# Reading a minibinder's interface, one mutation at a time

The target is an SRPBCC family protein from Alphaproteobacteria, and the binder is a minibinder of 74 residues. Structures and effects here are computed, not measured: each effect comes from comparing how a structure prediction model rates the interfaces. Whether any of these designs binds in reality is unknown.

Target sequence: MTGIAQLQHRFALPVEELWALIGDFGQVGRWSGRPPEACVQEGEGIGALRTLTLDDGRQVVDRLEAEGDRFYSYSIVSSPFPVKSYAATMSVASVDARTSELTWRGTVEPDGMSDEQGAALFESMYKYGVGLMERQIARMQQPDGIGPAGRAE

Starting design: NEFPEFTPQEVEAILEMLLVLAEDDPDLKKEIEELMKNIDDKGSEGYRKRLKRVIKKVLKKSGSSFLAFFLAFL

Backbone model:
């Protein structure tokens, strides 16, 4: 049995710029505020592993399962979360020339809670992640802002 | 100081998570709902102190790794 977590969110930002910020599986630091050493990728392409190190030393290890022009899918290999399995997709689409939309959808097999509770917890994690993305976008749009990897725009 | 200044989206996400984790605790649920009701005050020192207190209570009660994950991003 699985829970379904999903969040859709519109950004005041063209889709190309949104994807440049959030679309690199191994570059979570571009939008998350985490330092480079807290997000390390091993390997390239499908099967690559991403290790996210939390402030308390606990780690989340994800595997890249699929990718395309405007999406990537991943699964948890190892984490402190009470889950038997978790897989998700981040995808983006243009709404118009200045507006884009993220769809973040995951399936979770929770351990020790209901499917509904597991889904709600991952949905709250998605909302938190969107908050981090909005914070980073706001920083990049200030007159003296510093964007990820320099201002690609 | 354990918590930086939160964006509105961050505070909403935290409160929604806390509601799930405190589902079986009516008093704690009430505290969380009050914070949600007064979210416009989120920048105030008093609001931030109440939020920190509720987070710690939920973490102690549930031991939730989801909440610990959120704290690592703060």
């Amino acid at each position: 049995m699985t829970g379904i977590a999903q969040l859709q969110h519109r950004f005041a930002l063209p889709v190309e710029e949104l994807w440049a910020l959030i679309g690199d599986f191994g570059q979570v630091g571009r939008w998350s505020g985490r330092p480079p050493e807290a997000c390390v990728q091993e390997g390239e392409g499908i099967g690559a592993l991403r290790t996210l190190t939390l402030d308390d030393g606990r780690q989340v290890v994800d595997r890249l399962e699929a990718e395309g022009d405007r999406f990537y899918s991943y699964s948890i290999v190892s984490s402190p979360f009470p889950v038997k399995s978790y897989a998700a997709t981040m995808s983006v689409a243009s709404v118009d020339a200045r507006t884009s939309e993220l769809t973040w959808r995951g399936t979770v097999e929770p351990d020790g809670m209901s499917d509904e509770q597991g889904a709600a917890l991952f949905e709250s994690m998605y909302k938190y992640g969107v908050g981090l993305m909005e914070r980073q976008i706001a920083r990049m749009q200030q007159p003296d802002g510093i964007g990820p990897a320099g201002r690609a725009e | 100081n354990e918590f930086p200044e939160f964006t509105p989206q961050e505070v909403e996400a935290i409160l929604e998570m806390l509601l799930v984790l405190a589902e079986d605790d009516p008093d704690l649920k009430k505290e969380i709902e009050e914070l949600m009701k007064n979210i416009d005050d989120k920048g105030s020192e008093g609001y931030r102190k109440r939020l920190k207190r509720v987070i710690k209570k939920v973490l102690k009660k549930s031991g939730s790794s989801f909440l610990a994950f959120f704290l690592a991003f703060l």

Two parts of the binder do most of the work in the predicted starting complex. Its first helix lies against the target helix residues from Gln117 to Arg135. Binder Val20 and Leu21 pack near target Leu121, Met17 packs on Ser124 and Met125, and Ala13 and Ile14 reach Tyr128. Charged pairs flank this greasy strip: binder Glu16 with target Lys127, and binder Glu10 with target Arg135.

The binder's last helix brings Phe66, Phe69, Phe70 and Phe73. The first two meet the target loop around Phe81 and Pro82, while Phe70 and Phe73 reach Tyr128. This design is the first parent sequence. Each step below mutates the current parent, and a variant replaces it only if it is predicted to bind better.

## Step 1: glutamine for Glu16, aspartate for Glu23, tyrosine for Leu74

The variant with glutamine in place of Glu16, aspartate in place of Glu23 and tyrosine in place of Leu74 binds the target far worse, probably. The parent sequence stays. In the parent, Glu16 forms a salt bridge with target Lys127, Glu23 hydrogen-bonds to target Gln117, and Leu74, at the chain's end, packs on target Tyr128. The model finds no pose it trusts for the variant, so the new contacts can't be read. Neutral glutamine can't form a salt bridge, which may contribute, but three mutations came together.

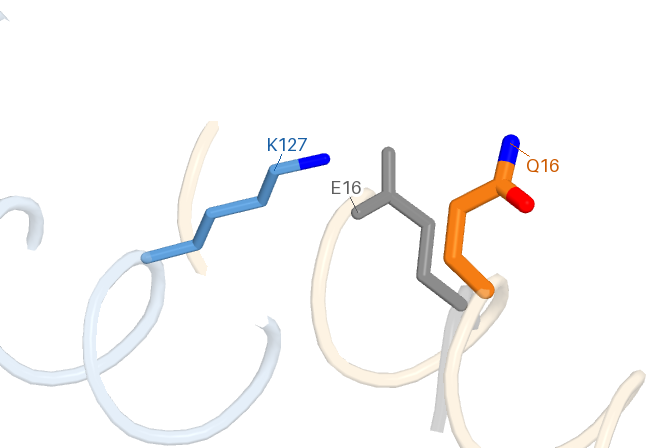
Glutamine in place of binder Glu16 (old side chain gray, new one orange), with target Lys127 in blue. Here and below, any dashes link polar atoms that lie close in one sampled model; the discussion ignores those that don't recur across predictions.

## Step 2: histidine for Met17, isoleucine for Ser65, valine for Leu74

Basically, histidine in place of Met17, isoleucine in place of Ser65 and valine in place of Leu74 push predicted binding sharply downward. The parent sequence is kept. Met17 packs on target Ser124 and Met125 from the first helix. Ser65, in the loop before the last helix, hydrogen-bonds through its side chain to the backbone of target Pro80. Isoleucine's side chain can't make that bond, but with no reliable pose and three mutations, the cause stays open.

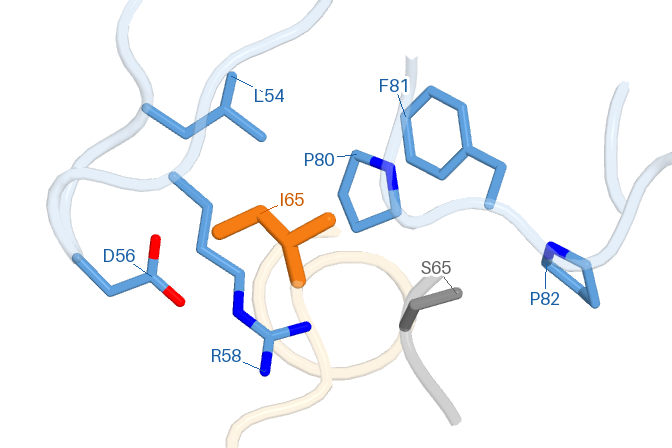
Isoleucine in place of binder Ser65, near target Pro80, Phe81 and Pro82.

## Step 3: leucine for Met17, tyrosine for Ala68

As for leucine in place of Met17 with tyrosine in place of Ala68, the binder ends up binding far worse, by prediction. The parent sequence remains. Met17 packs as before on target Ser124 and Met125, while Ala68, in the last helix, only grazes target Arg58. The predicted complex loses its definition. Tyrosine is far bulkier than alanine and may crowd the site, though the leucine could matter too.

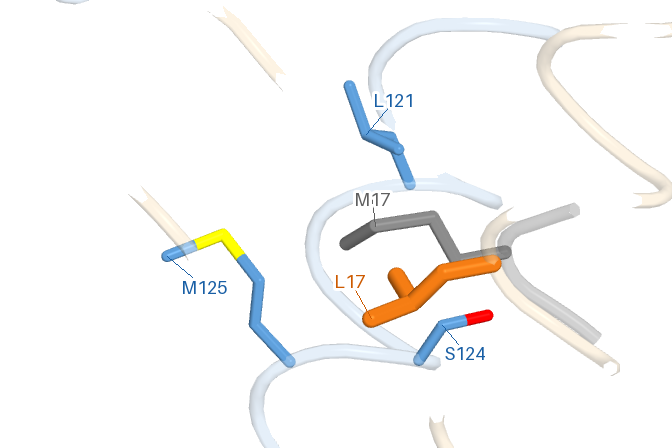
Leucine in place of binder Met17, with target Leu121, Ser124 and Met125.

## Step 4: valine for Ala68, leucine for Phe73

The variant with valine in place of Ala68 and leucine in place of Phe73 binds the target about equally, by prediction. It isn't carried forward. Val68 makes no lasting contact with the target, and Ala68 made almost none. Phe73, near the end of the last helix, packs on target Ser32, Arg34, Tyr128 and Leu132; Leu73 keeps only Tyr128. The smaller side chain presumably reaches less, yet the model sees little net cost.

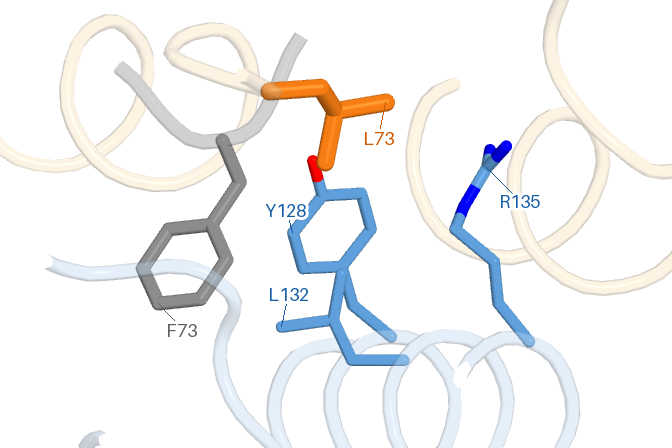
Leucine in place of binder Phe73, with target Tyr128, Leu132 and Arg135.

## Step 5: tyrosine for Ile14, valine for Phe66, isoleucine for Phe69

Basically, tyrosine in place of Ile14, valine in place of Phe66 and isoleucine in place of Phe69 push predicted binding steeply downward. The parent sequence stays. Ile14 packs on target Tyr128. Phe66 covers Phe81, Pro82, Leu121, Phe122 and Met125 of the target, and Phe69 packs on Leu54, Phe81 and Met125. No dependable pose emerges for the variant. Valine is much smaller than phenylalanine and probably can't cover the same surface at position 66, but the mutations aren't separated.

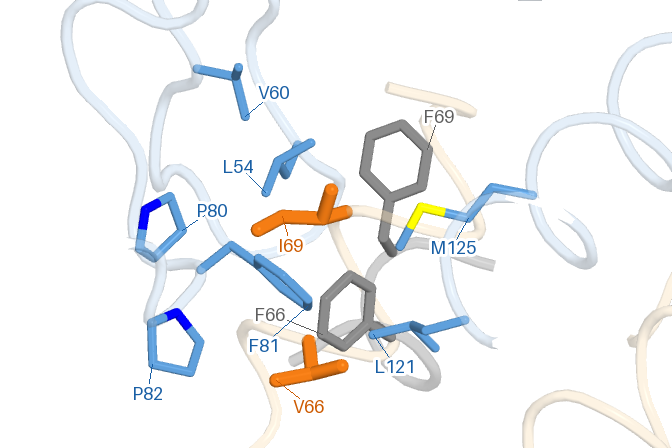
Valine in place of binder Phe66 and isoleucine in place of Phe69, near target Leu54, Phe81, Pro82 and Met125.

## Step 6: valine for Glu16, leucine for Phe73

As for valine in place of Glu16 with leucine in place of Phe73, the binder ends up binding far worse in the model. The parent sequence is unchanged. Valine carries no charge, so it can't pair with target Lys127 as Glu16 does. Leucine at position 73 was tolerated in Step 4, beside a different partner, so suspicion leans toward valine at position 16. That is an inference, since the placement of this variant is too uncertain to read.

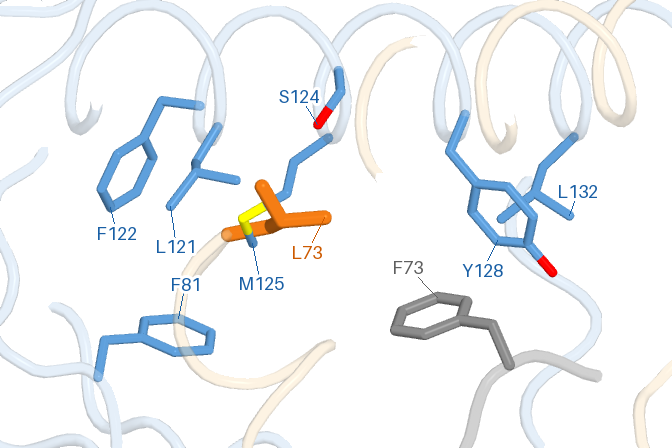
Leucine in place of binder Phe73, with target Tyr128, Leu132 and neighboring helix residues.

## Step 7: leucine for Ala13, lysine for Glu16

The variant with leucine in place of Ala13 and lysine in place of Glu16 binds the target far worse, probably. The parent sequence holds. Ala13 packs on target Lys127 and Tyr128, one helical turn from where Glu16 meets Lys127. Lysine brings a positive charge to a site facing a positive residue, and the likely repulsion may help explain why the model can't place this variant with confidence. The larger leucine may also play a part.

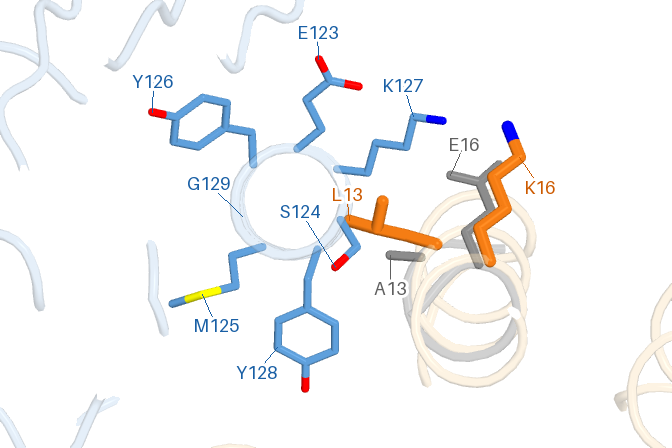
Leucine in place of binder Ala13 and lysine in place of Glu16, near target Ser124, Lys127 and Tyr128.

## Step 8: aspartate for Glu10, glycine for Ser65, methionine for Phe69

Basically, aspartate in place of Glu10, glycine in place of Ser65 and methionine in place of Phe69 push predicted binding nowhere. The parent sequence stays. Asp10 keeps the salt bridge with target Arg135 but gives up Gly131. Gly65 loses the side-chain hydrogen bond to Pro80's backbone. Met69 leaves Leu54 and packs on Phe81, Pro82, Leu121, Phe122 and Met125. Elsewhere, binder Ile14 and Phe70 lose target Tyr128, while Phe66 gains Met113. Gains and losses seem to offset each other.

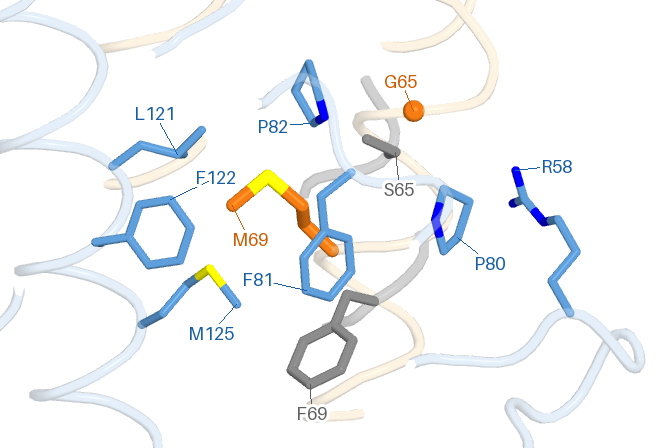
Glycine in place of binder Ser65 and methionine in place of Phe69, near target Pro80, Phe81, Pro82 and Met125.

## Step 9: tryptophan for Phe66, isoleucine for Phe69

As for tryptophan in place of Phe66 with isoleucine in place of Phe69, the binder ends up binding far better, by prediction. This variant becomes the parent sequence. Trp66 packs on target Pro80, Phe81, Pro82, Leu121 and Met125, adding Pro80 and giving up Phe122. Ile69 trades Phe81 and Met125 for Leu54 and Asp56, and its backbone hydrogen-bonds to target Arg34. The pose shifts, and Phe70 now also packs on Phe81. Tryptophan's large aromatic surface probably suits this greasy patch, but the two mutations share the credit.

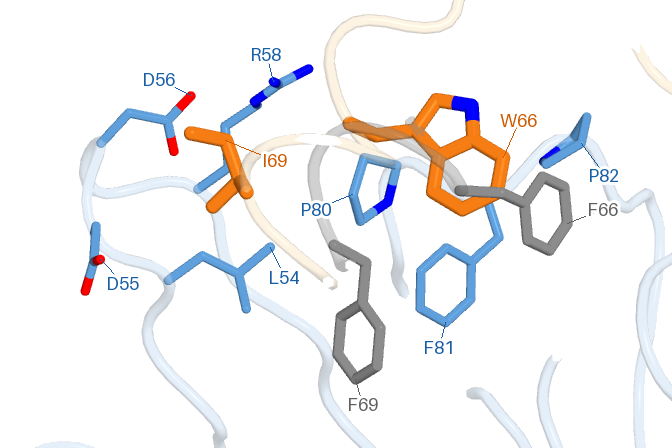
Tryptophan in place of binder Phe66 and isoleucine in place of Phe69, near target Leu54, Asp56, Pro80, Phe81 and Pro82.

## Step 10: glutamate for Phe6, tyrosine for Glu16

The variant with glutamate in place of Phe6 and tyrosine in place of Glu16 binds the target worse, probably. The parent sequence from Step 9 stays. Phe6, in the loop before the first helix, packs on target Tyr128; Glu6 just brushes Tyr128 and Arg135. Tyr16 packs on Ala120, Ser124 and Lys127 but has no charge for a salt bridge. Trp66 gains Met113 and Phe122 as the pose shifts, yet loses Pro80. Swapping greasy Phe6 for a charged residue likely weakens the packing there, though Tyr16 may share the blame.

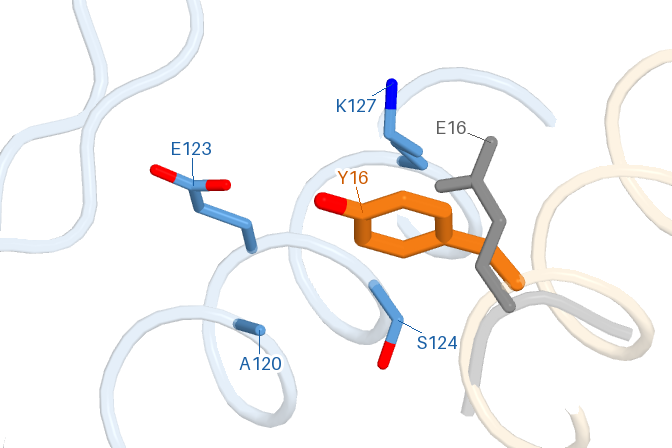
Tyrosine in place of binder Glu16, with target Ala120, Glu123, Ser124 and Lys127.

## Step 11: alanine for Ile14, methionine for Glu23, methionine for Phe70

Basically, alanine in place of Ile14, methionine in place of Glu23 and methionine in place of Phe70 push predicted binding far downward. The parent sequence is retained. Ile14 packs on target Tyr128, Glu23 hydrogen-bonds to and packs on Gln117, and Phe70 packs on Phe81, Met125 and Tyr128. The model offers no firm placement for the variant. Methionine lacks phenylalanine's ring, a plausible loss at position 70, but all three contacts were disturbed at once.

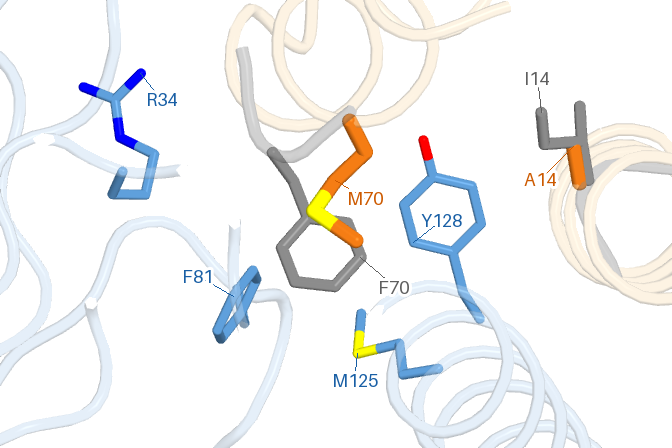
Alanine in place of binder Ile14 and methionine in place of Phe70, near target Phe81, Met125 and Tyr128.

## Step 12: leucine for Ile14, leucine for Ala72

As for leucine in place of Ile14 with leucine in place of Ala72, the binder ends up binding far worse, by prediction. The parent sequence stands. Ile14 packs on target Tyr128, and Ala72, late in the last helix, lightly touches Arg34 and Asp55. Leucine matches isoleucine in size but is much larger than alanine, so crowding at position 72 is one possible reason. With the pose unresolved, the contacts can't confirm it.

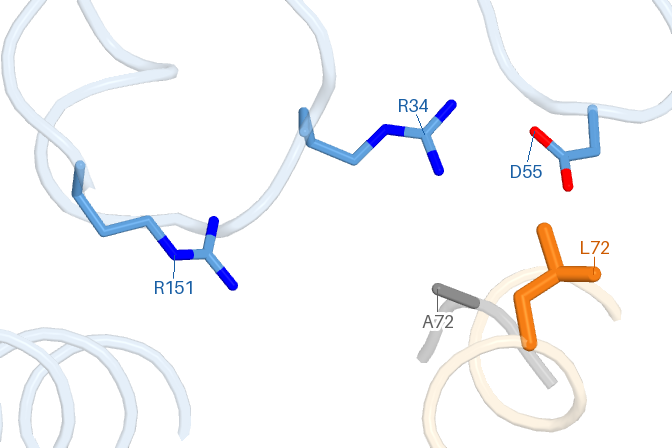
Leucine in place of binder Ala72, with target Arg34, Asp55 and Arg151.

## Step 13: histidine for Gln9, asparagine for Phe70

The variant with histidine in place of Gln9 and asparagine in place of Phe70 binds the target far worse, probably. The parent sequence stays. His9, at the start of the first helix, still packs on target Gly131, as Gln9 did. Asn70 keeps Met125 but loses Phe81 and Tyr128, and binder Phe6 and Ile14 also lose Tyr128. Trp66 gains Val83 and Met113, which doesn't make up for it. Small, polar asparagine is probably a poor stand-in for an aromatic ring here.

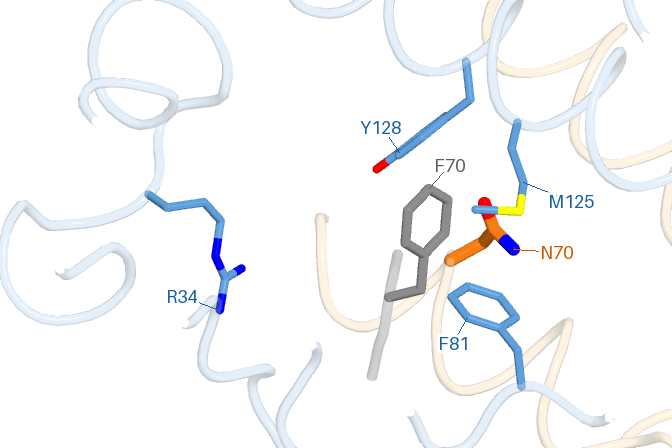
Asparagine in place of binder Phe70, with target Arg34, Phe81, Met125 and Tyr128.

## Step 14: serine for Ala13, lysine for Ile69

Basically, serine in place of Ala13 and lysine in place of Ile69 push predicted binding far downward. The parent sequence is kept. Ala13 packs on target Lys127 and Tyr128; Ile69 packs on Leu54 and Asp56. Lysine's charge is probably a poor match for greasy Leu54, but the model gives no settled pose to show it, and serine's share is unknown.

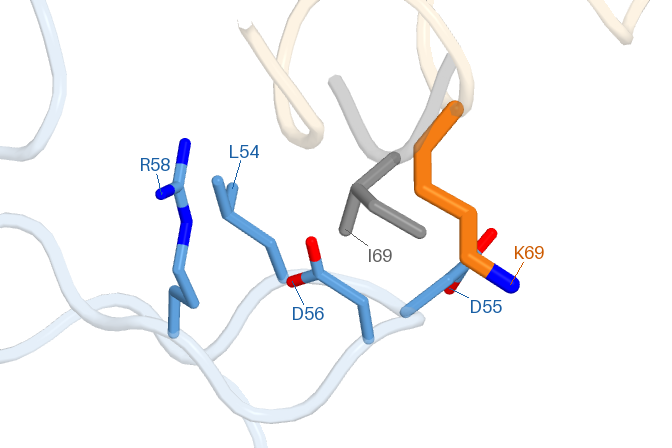
Lysine in place of binder Ile69, near target Leu54, Asp55, Asp56 and Arg58.

## Step 15: asparagine for Gln9, valine for Phe70

As for asparagine in place of Gln9 with valine in place of Phe70, the binder ends up binding far worse in the model. The parent sequence remains. Asn9 loses target Gly131 and merely skims target His9. Val70 has no stable contact, where Phe70 packed on Phe81, Met125 and Tyr128, and Trp66 lets go of Pro80. Valine is greasy but small, so lost size and aromatic surface probably matter at position 70.

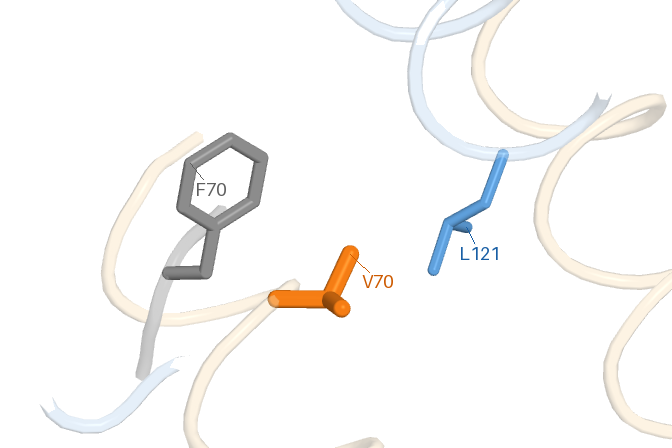
Valine in place of binder Phe70, with target Leu121.

## Step 16: glycine for Ala13, aspartate for Glu16, histidine for Met17

The variant with glycine in place of Ala13, aspartate in place of Glu16 and histidine in place of Met17 binds the target far better, probably. It becomes the parent sequence. Gly13 hardly contacts the target. Asp16 gives up the salt bridge with Lys127 and packs on Ser124. His17 keeps Leu121, Ser124 and Met125, loses Tyr128, and adds a hydrogen bond to Ser124.

The pose shifts, and binder Thr7 now hydrogen-bonds to the backbone of target Gly131 and packs on Gly131 and Glu134. Histidine can hydrogen-bond where methionine can't, which may help, but no variant isolates any of the three mutations.

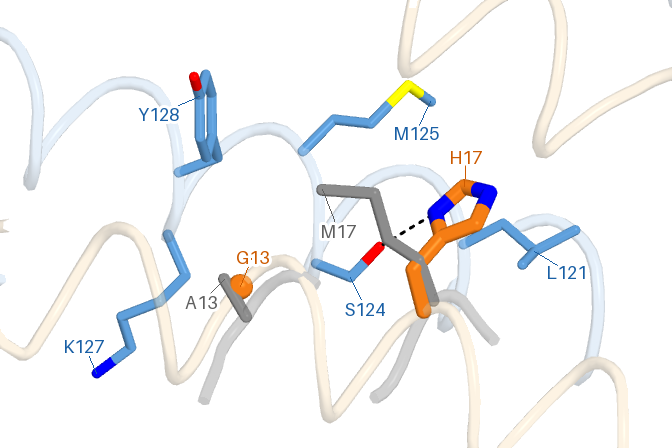
Glycine in place of binder Ala13 and histidine in place of Met17, near target Leu121, Ser124, Met125, Lys127 and Tyr128.

## Step 17: methionine for Gln9, methionine for Trp66, valine for Leu74

Basically, methionine in place of Gln9, methionine in place of Trp66 and valine in place of Leu74 push predicted binding downward. The parent sequence from Step 16 stays. Met66 keeps Phe81, Pro82, Leu121, Phe122 and Met125 but loses Val83 and Met113, in line with its smaller surface. Met9 loses target His9, and binder Glu12 loses its salt bridge with Lys127. Val74 gains packing and a backbone hydrogen bond to Tyr128, evidently not enough to compensate.

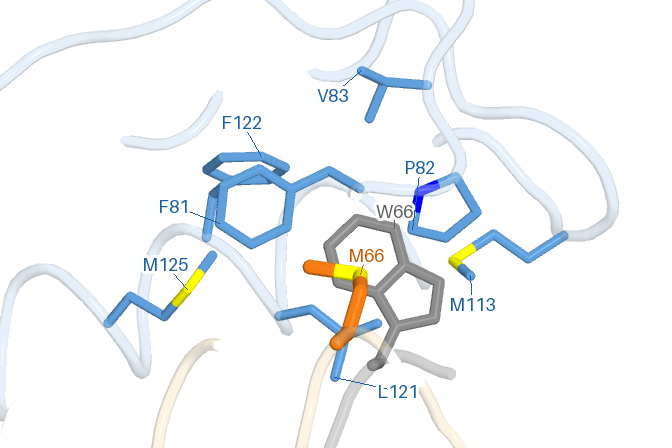
Methionine in place of binder Trp66, near target Phe81, Pro82, Val83, Met113, Leu121, Phe122 and Met125.

## Step 18: serine for Pro4, methionine for Gln9, proline for Ile69

As for serine in place of Pro4, methionine in place of Gln9 and proline in place of Ile69, the binder ends up binding far worse, by prediction. The parent sequence holds. Ser4 loses the backbone hydrogen bond to target Arg135, and Met9 again loses His9. Pro69 keeps Phe81 but not Pro80. Glu12's salt bridge with Lys127 goes too, as does Leu21's packing on Leu121. Proline tends to disrupt helices, so position 69 is a likely weak point, though not an isolated one.

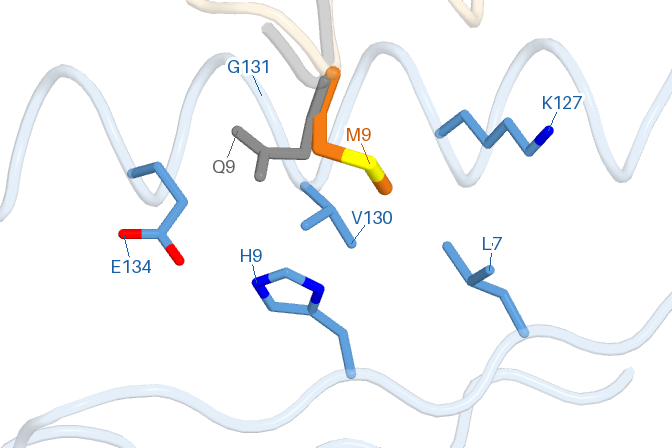
Methionine in place of binder Gln9, near target His9, Lys127, Val130 and Gly131.

## Step 19: lysine for Asn1, tryptophan for Phe73, isoleucine for Leu74

The variant with lysine in place of Asn1, tryptophan in place of Phe73 and isoleucine in place of Leu74 binds the target about equally, by prediction. The parent sequence stays. Residue 1 has no steady contact either way. Trp73 keeps the backbone hydrogen bond to target Arg34 and the packing on Leu54, and adds Arg34 and Tyr128. Ile74 packs on Tyr128, which Leu74 only grazed. The extra contacts bring no clear predicted gain, and the contacts don't say why.

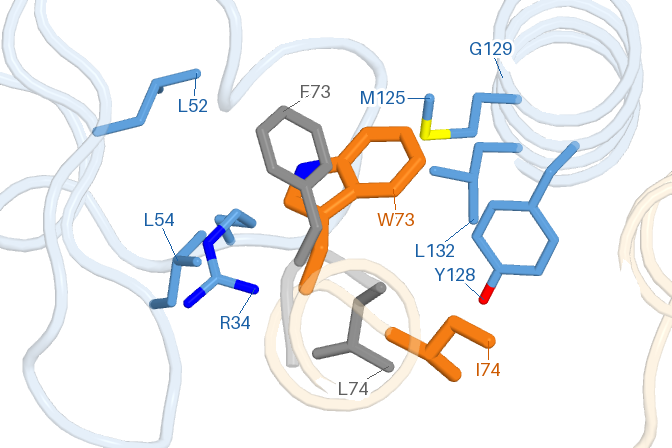
Tryptophan in place of binder Phe73 and isoleucine in place of Leu74, near target Arg34, Leu54 and Tyr128.

## The final design

The best design overall is the variant from Step 16, predicted to bind far better than the start. It carries Gly13, Asp16, His17, Trp66 and Ile69.

Final design: NEFPEFTPQEVEGILDHLLVLAEDDPDLKKEIEELMKNIDDKGSEGYRKRLKRVIKKVLKKSGSSWLAIFLAFL

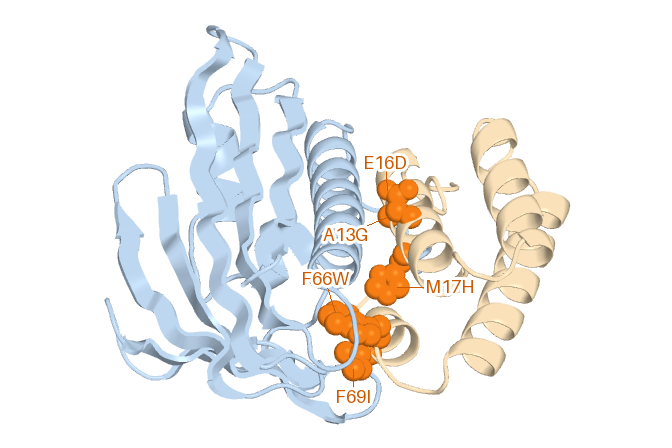
The whole final complex, with the target pale blue, the binder pale orange, and the side chains that differ from the starting design shown as orange spheres.

## What this target wants from a binder

The predictions favor a large aromatic residue at position 66, set against target Phe81, Pro82, Leu121 and Met125. Tryptophan appears in both improved designs, while valine and methionine appear in weaker ones. Position 70 also seems to want its phenylalanine: methionine, asparagine and valine all coincide with large predicted losses, though always alongside other mutations. Position 69 accepts isoleucine in the best design, and methionine came out even; lysine and proline there are best avoided.

On the first helix, the predictions favor a negative charge at position 16, near target Lys127. Aspartate sits in the best design without forming the salt bridge, so the bridge itself isn't essential; neutral or positive replacements all accompany losses. Histidine at position 17 can pair with Ser124, but it succeeded only alongside Gly13 and Asp16, and failed in other company. Ile14 is best left alone, since tyrosine, alanine and leucine all appear in much weaker variants.

Near the start of the chain, a greasy Phe6, Pro4's backbone bond to Arg135 and an acidic residue at position 10 look worth keeping. Bulk at positions 68 and 72 is a risk, since tyrosine and leucine there came with large losses. Positions 73 and 74 are more forgiving, so added contact there promises little. Because nearly every step combined mutations, these preferences are leads to test one at a time.